Side-chain replacements in a minibinder against a staphylococcal DUF1542 domain-containing protein

A binder at this site must cover a mostly helical surface where nonpolar side chains lie among amides and charges of both signs, excluding water from the former without stranding the latter. The target is a DUF1542 domain-containing protein from Staphylococcus, and the binder has 90 residues. All structures and effects described here come from computation rather than experiment.

Target sequence: MDQAKTTGNTEINNIQPEVVKKSLARQAIDEVAKVKKEKINQMLDATEEEKEAAKQKVDEEVIKAKNNINQATTNDGVNNAKTTGKNTIENIQPEVVKNQKQDKR

Starting binder sequence: SNKEKMEEIIRKFKEIIDKDPDPAAKKSLKDDLDIIKADKDNMSFEQFVEYMIELADIAKAKNDGNKEMEKKFKDLAKELEKLLKEIESQ

Co-folded model of the target and the binder:
């Protein structure tokens, strides 16, 4: 019991600059995802189903970006993973299908 | 000294964070600041300043739509960017 707590506390108290950089990078990804979801919600040409599908893809890309950040072994690698993840998320758009002709069927 | 400068930067951040009216943003930013504080002795001063700039940018994003808080974090980020430029010129 005490050894497990000491190990956990040692890990927390022994934070390395790499861990700090990754924590901030992951949080930056979360903020980009939040803003992107707000933009998706405001799209007039997408159905709620199309908006939800796009937001799910945002969530999937957040997971991928965070995994890439976590796996990076250099500060440049973290920065690259963060930038790649931000760009991927910002480029997500709902796949809008024009079903207006089919609505009367 | 650099240690004294680190402590001054931390105090400035804490003062602004404590005024954040959004309790979720306030808690998240306090947690981030505490993580950086806990590890500051393992960082170069340049790394510390870079991380504090990134935290300021995150704080600005968390306060999107609150012009007063955005301005406070934007101004602090500008101060830190000037300091980083001075460090890099040495």
């Amino acid at each position: 019991m005490d050894q497990a707590k000491t190990t956990g506390n040692t890990e927390i108290n022994n934070i390395q600059p790499e861990v700090v950089k990754k924590s901030l990078a992951r949080q930056a990804i979360d903020e980009v995802a939040k803003v992107k979801k707000e933009k998706i919600n405001q799209m007039l040409d997408a159905t709620e189903e199309e908006k939800e599908a796009a937001k799910q893809k945002v969530d999937e890309e957040v997971i991928k970006a965070k995994n890439n950040i976590n796996q990076a072994t250099t500060n440049d690698g973290v920065n690259n993973a963060k930038t790649t993840g931000k760009n991927t998320i910002e480029n997500i758009q709902p796949e809008v299908v024009k079903n207006q002709k089919q609505d009367k069927r | 000294s650099n240690k004294e400068k680190m402590e001054e930067i931390i105090r400035k951040f804490k003062e602004i964070i404590d005024k954040d009216p959004d309790p979720a943003a306030k808690k998240s930013l306090k947690d981030d600041l505490d993580i950086i504080k806990a590890d500051k002795d393992n960082m170069s001063f340049e790394q510390f300043v870079e991380y504090m700039i990134e935290l300021a940018d995150i704080a600005k994003a968390k306060n999107d739509g609150n012009k007063e808080m955005e301005k406070k974090f934007k101004d602090l980020a500008k101060e830190l960017e000037k300091l980083l430029k001075e460090i890099e010129s040495q």

The binder meets the target through its second and third helices and adjoining loops. Every replacement is in the binder, and each mutant is compared with the parent sequence, meaning the best design up to that point.

The first mutant, Q47F, replaces a third-helix glutamine that only grazes target Pro17 and Asn75. The predicted effect is strongly negative. No reliable binding mode emerges, and the glutamine's marginal contacts do not explain so large a loss.

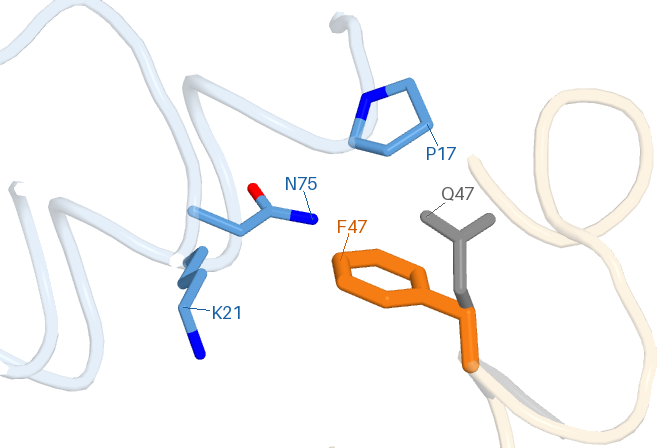
Q47F overlaid on the parent's pose near target Pro17, Lys21 and Asn75, with the old side chain gray, the new one orange and target residues blue. Throughout, dashed lines are the polar contacts of just the one model drawn; the text follows the consensus of the predictions, so the two can differ.

D39M changes a second-helix aspartate that rests against target Ile15, Gln16 and Val20. The mutant is predicted to bind more weakly. Its placement is uncertain, so there is no evidence that methionine makes use of these nonpolar neighbors.

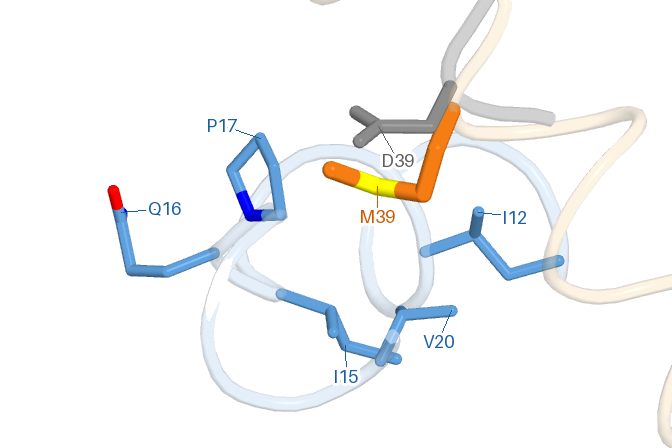
D39M with target Ile15, Gln16 and Val20.

Q47R puts arginine in place of the glutamine at the fringe of target Pro17 and Asn75. It underperforms in silico and yields no dependable pose. Both phenylalanine and arginine are larger than glutamine, so room may be limited here.

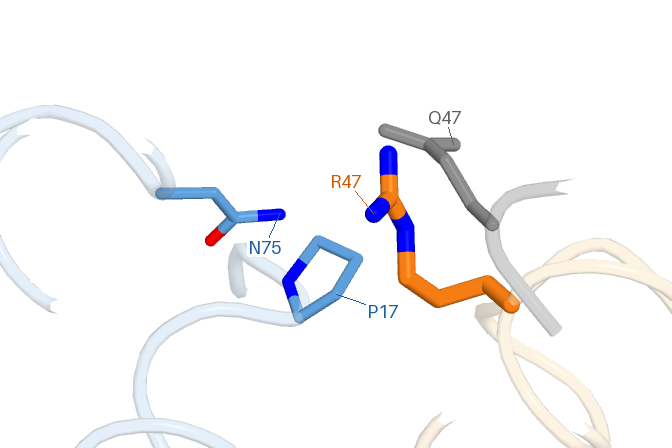
Q47R with target Pro17 and Asn75.

In I58K, the residue replaced is a third-helix isoleucine lying against target Leu24 and Gln27. The modelled interface deteriorates sharply, and the complex is poorly defined. Lysine probably brings a charge where the leucine needs a close nonpolar cover.

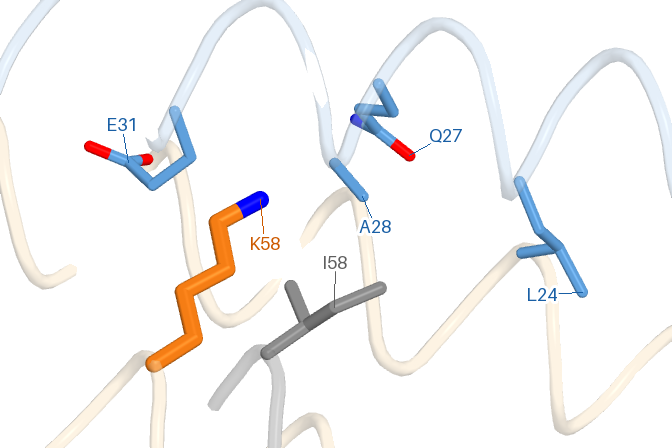
I58K with target Leu24, Gln27, Ala28 and Glu31.

D39Y returns to the aspartate beside target Ile15, Gln16 and Val20. The replacement is predicted to be harmless but brings no gain, and is not kept. Tyrosine touches only Val20. That this large ring is tolerated argues against bulk alone as the explanation for methionine's result.

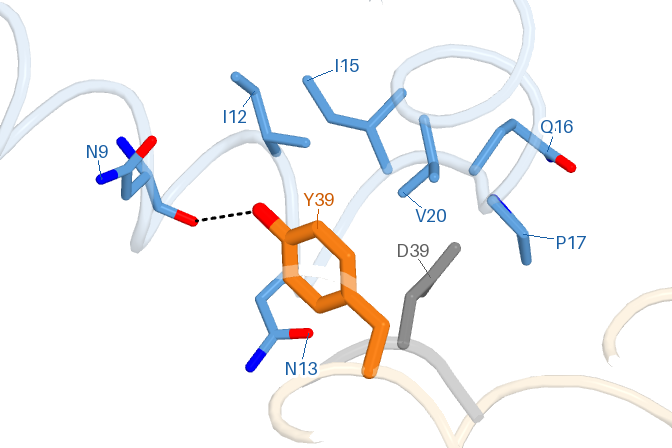
D39Y with target Ile15, Gln16 and Val20.

Y51R removes a third-helix tyrosine that hydrogen-bonds to the backbone of target Pro17 and contacts Pro17, Val20, Lys21 and Leu24. Predicted binding is far weaker, with no trustworthy arrangement of the chains. Arginine can donate hydrogen bonds, but presumably cannot replace the broad ring, and its charge may be unwelcome beside target Lys21.

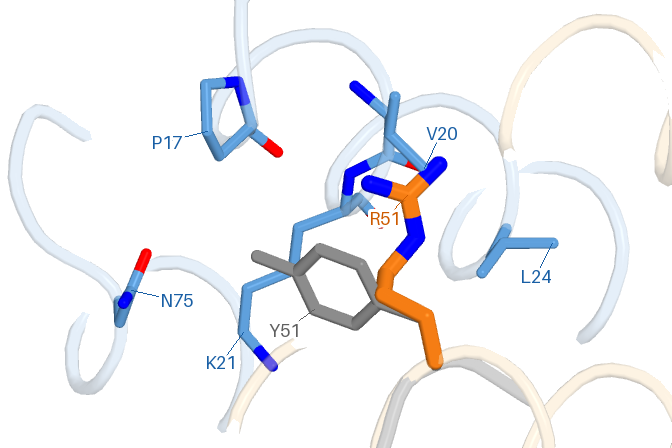
Y51R overlaid on the parent's pose near target Pro17, Val20, Lys21 and Leu24.

The next mutant combines D32Y and I58V. Binder Asp32, in the second helix, hydrogen-bonds to target Gln27, while Ile58 contacts target Leu24 and Gln27. The pair is predicted to be very harmful and leaves the pose unresolved. Disrupting the hydrogen bond or shortening the nonpolar side chain could each be responsible.

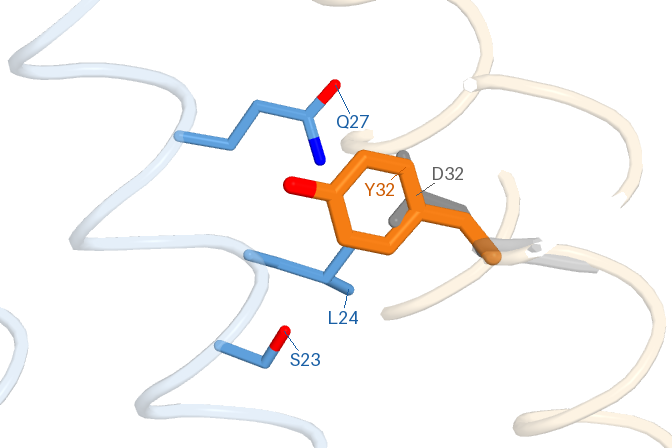
D32Y overlaid on the parent's pose near target Ser23, Leu24 and Gln27.

D32P and E54I together replace the partner of target Gln27 and a third-helix glutamate that touches target Leu24 and forms a salt bridge with target Lys82. The predicted effect is negative, without a credible docking geometry. Proline tends to disturb helices and isoleucine cannot form a salt bridge, but their contributions are inseparable here.

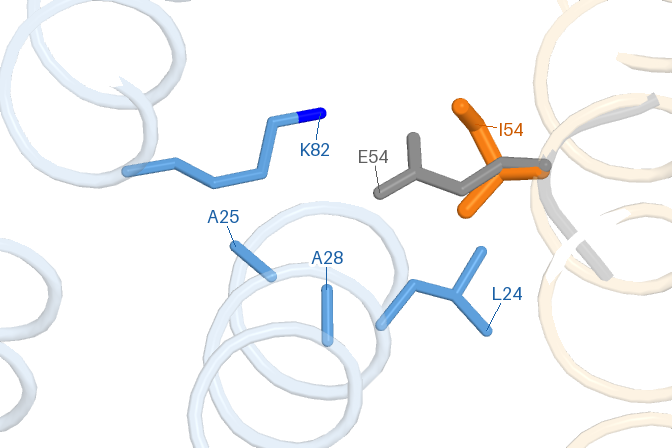
E54I overlaid on the parent's pose near target Leu24 and Lys82.

E54F alters only the glutamate that contacts target Leu24 and Lys82. This mutant underperforms badly in silico, and its position on the target is uncertain. The result suggests that charge pairing here is worth more than added nonpolar surface.

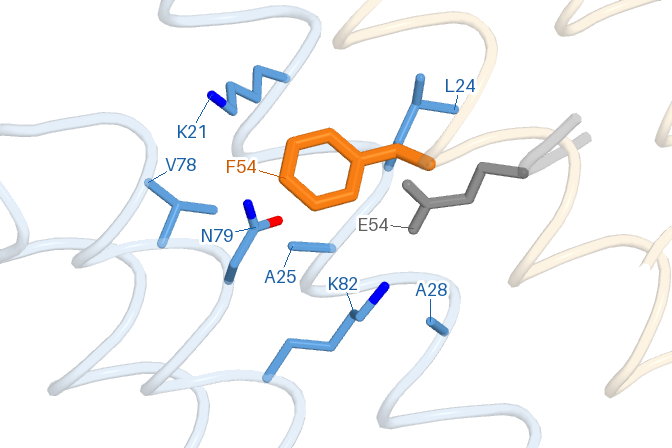
E54F with target Lys21, Leu24 and Lys82.

I35M replaces a second-helix isoleucine that scarcely reaches target Val20. The mutant is predicted to bind much more tightly and becomes the parent sequence. Methionine lies against target Val20, Ser23 and Leu24. Its longer, unbranched chain probably fills space that isoleucine leaves open.

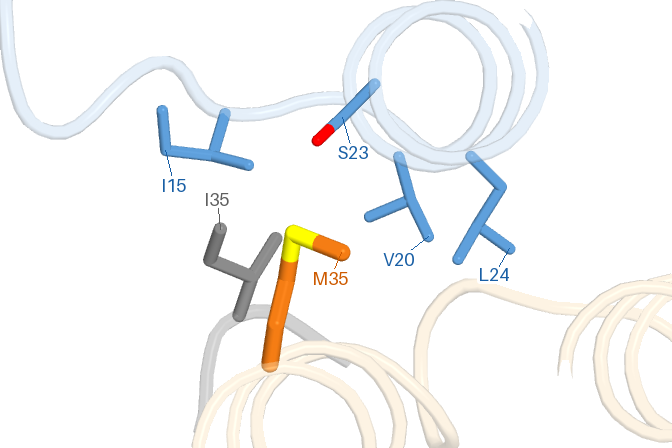
I35M with target Ile15, Val20, Ser23 and Leu24.

I36M is paired with K62E. In the new parent, second-helix Ile36 contacts target Leu24, and third-helix Lys62 forms a salt bridge with target Glu31. The modelled interface deteriorates greatly. Met36 merely brushes target Val20, and Glu62 sets a negative charge against Glu31. Binder Glu54 also leaves target Leu24 and gains a salt bridge to target Lys21. Repulsion and poorer coverage of Leu24 are both plausible causes.

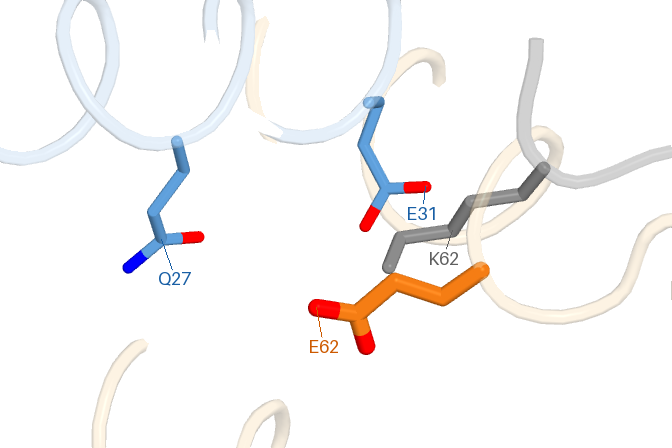
K62E with target Gln27 and Glu31.

D64E lengthens a loop aspartate that sits near the like charge of target Glu38. The predicted effect is neutral, and the parent stands. Glutamate remains close to Glu38, so any repulsion presumably persists.

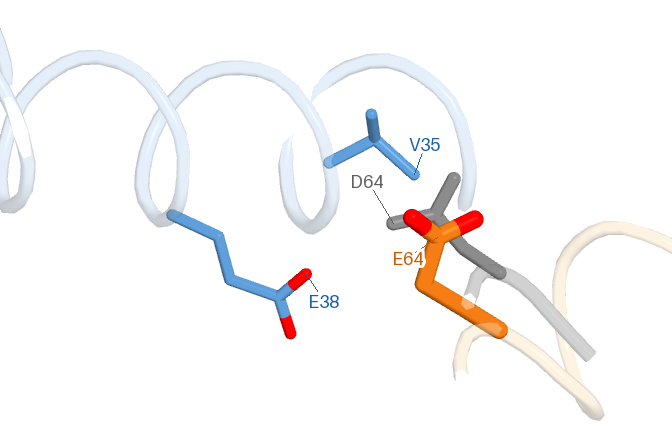
D64E with target Val35 and Glu38.

A61S adds a hydroxyl to a third-helix alanine touching target Glu31. The mutant performs about like the parent in silico and is not retained. Serine hydrogen-bonds to Glu31, and a backbone hydrogen bond forms with target Lys34. However, binder Met43 and Tyr51 lose their hold on target Pro17, which may cancel the gain.

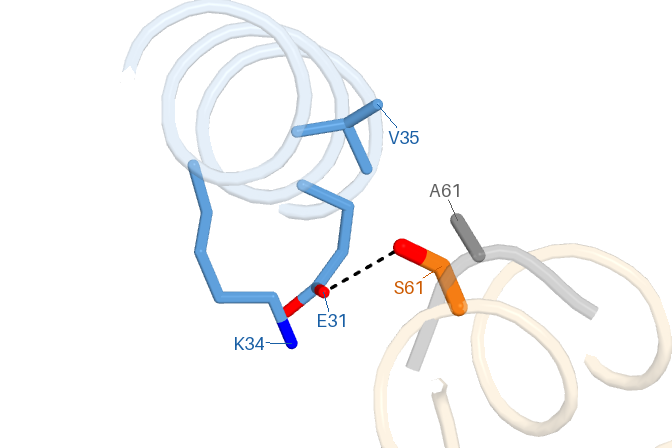
A61S with target Glu31, Lys34 and Val35.

I36F and D64K replace the isoleucine against target Leu24 and the aspartate near target Glu38. Together they are predicted to be highly harmful, and no reliable complex results. Lysine should complement Glu38, which casts suspicion on the bulky phenylalanine, although neither is tested alone.

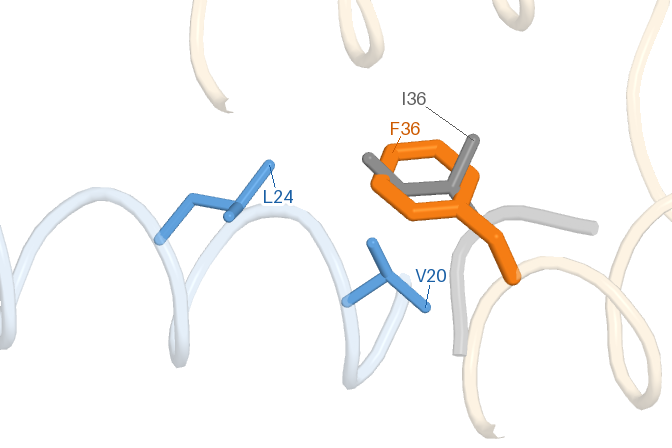
I36F with target Val20 and Leu24.

D39A trims the aspartate that, in this parent, contacts target Gln16 and Val20. The mutant outperforms the parent in silico and succeeds it. Ala39 and neighboring binder Ala38 now touch target Ile15, and binder Asn42 hydrogen-bonds to its backbone. Binder Met35 and Glu54 lose contact with target Leu24, while Glu54 gives up target Lys82 and lies against target Lys21. A small, uncharged side chain may let the helix settle closer to the target loop.

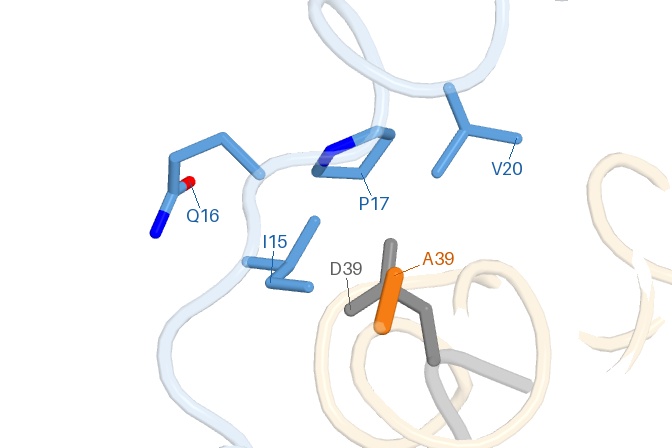
D39A with target Ile15, Gln16 and Val20.

D32N turns the aspartate bonded to target Gln27 into its amide. The modelled interface is about as good as before, and Asp32 stays. Asparagine preserves the hydrogen bond, suggesting that the charge is dispensable. Binder Glu54 shifts from target Lys21 back to Leu24 and Lys82, so either lysine seems an acceptable partner.

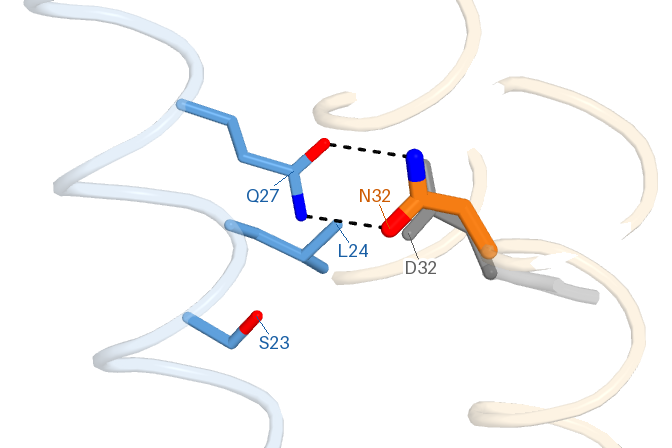
D32N with target Ser23, Leu24 and Gln27.

A61L and D64F enlarge the alanine touching target Glu31 and replace the aspartate near target Glu38. The predicted effect is positive, and both are carried forward. Leu61 keeps the Glu31 contact, and Phe64 lies against target Val35 and Lys39. Binder Met35 regains target Leu24 while losing Ile15. Added nonpolar contact and relief of repulsion may both help, but neither replacement can be credited separately.

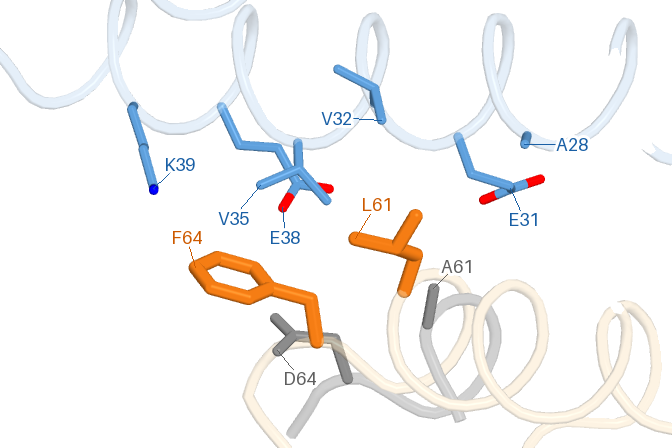
A61L and D64F with target Glu31, Val35, Glu38 and Lys39.

E54Y and K62W substitute aromatic rings for the residues that form salt bridges with target Lys21 and Glu31, respectively. This mutant is predicted to bind far more weakly. Tyr54 contacts target Leu24, Ala25 and Lys82, Trp62 rests on Glu31, and binder Ile36 reaches Leu24. The new packing apparently fails to compensate for the lost charge pairs.

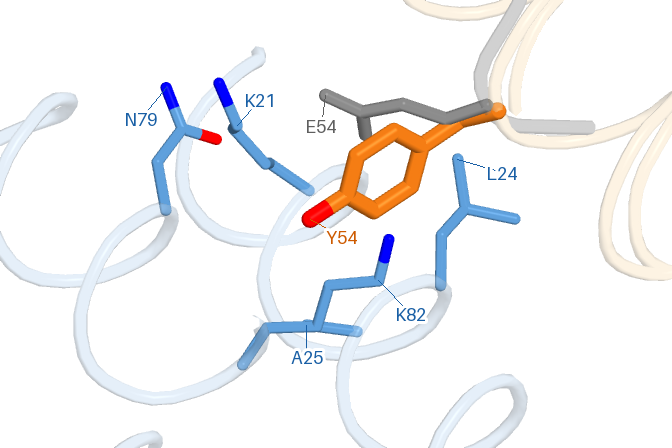
E54Y with target Lys21, Leu24, Ala25 and Lys82.

The best design overall carries I35M, D39A, A61L and D64F. It is predicted to bind much more tightly than the starting binder, with a confidently modelled interface.

Final binder sequence: SNKEKMEEIIRKFKEIIDKDPDPAAKKSLKDDLDMIKAAKDNMSFEQFVEYMIELADIAKLKNFGNKEMEKKFKDLAKELEKLLKEIESQ

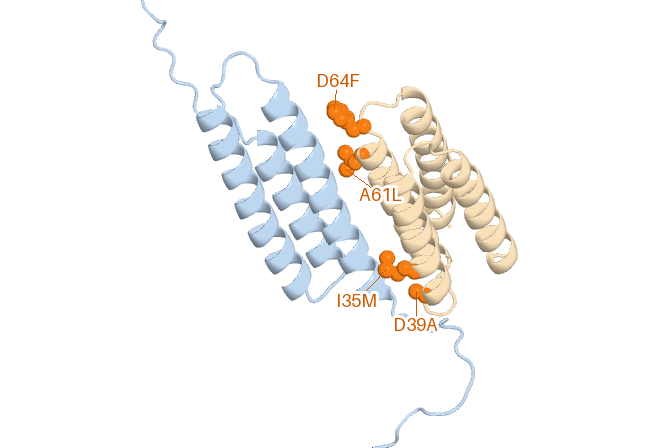
The final complex, with the target pale blue, the binder pale orange and side chains that differ from the start as orange spheres.

The predictions favor a fitted nonpolar center over target Pro17, Val20 and Leu24, supplied by binder Met35, Tyr51 and Ile58, with the tyrosine also bonding to the target backbone. Alanine suits binder position 39, beside target Ile15. Around this center, they favor a small hydrogen-bonding residue at 32 for target Gln27, glutamate at 54 for target Lys21 or Lys82, and lysine at 62 for target Glu31. Leu61 and Phe64, supported only as a pair, extend the interface toward target Val35 and Lys39.

The predictions disfavor positive charge at binder positions 51 and 58, phenylalanine or arginine at 47, methionine at 39, and nonpolar substitutes for Glu54. Changing Ile36 or Lys62 also appears risky, although that evidence comes only from double mutants.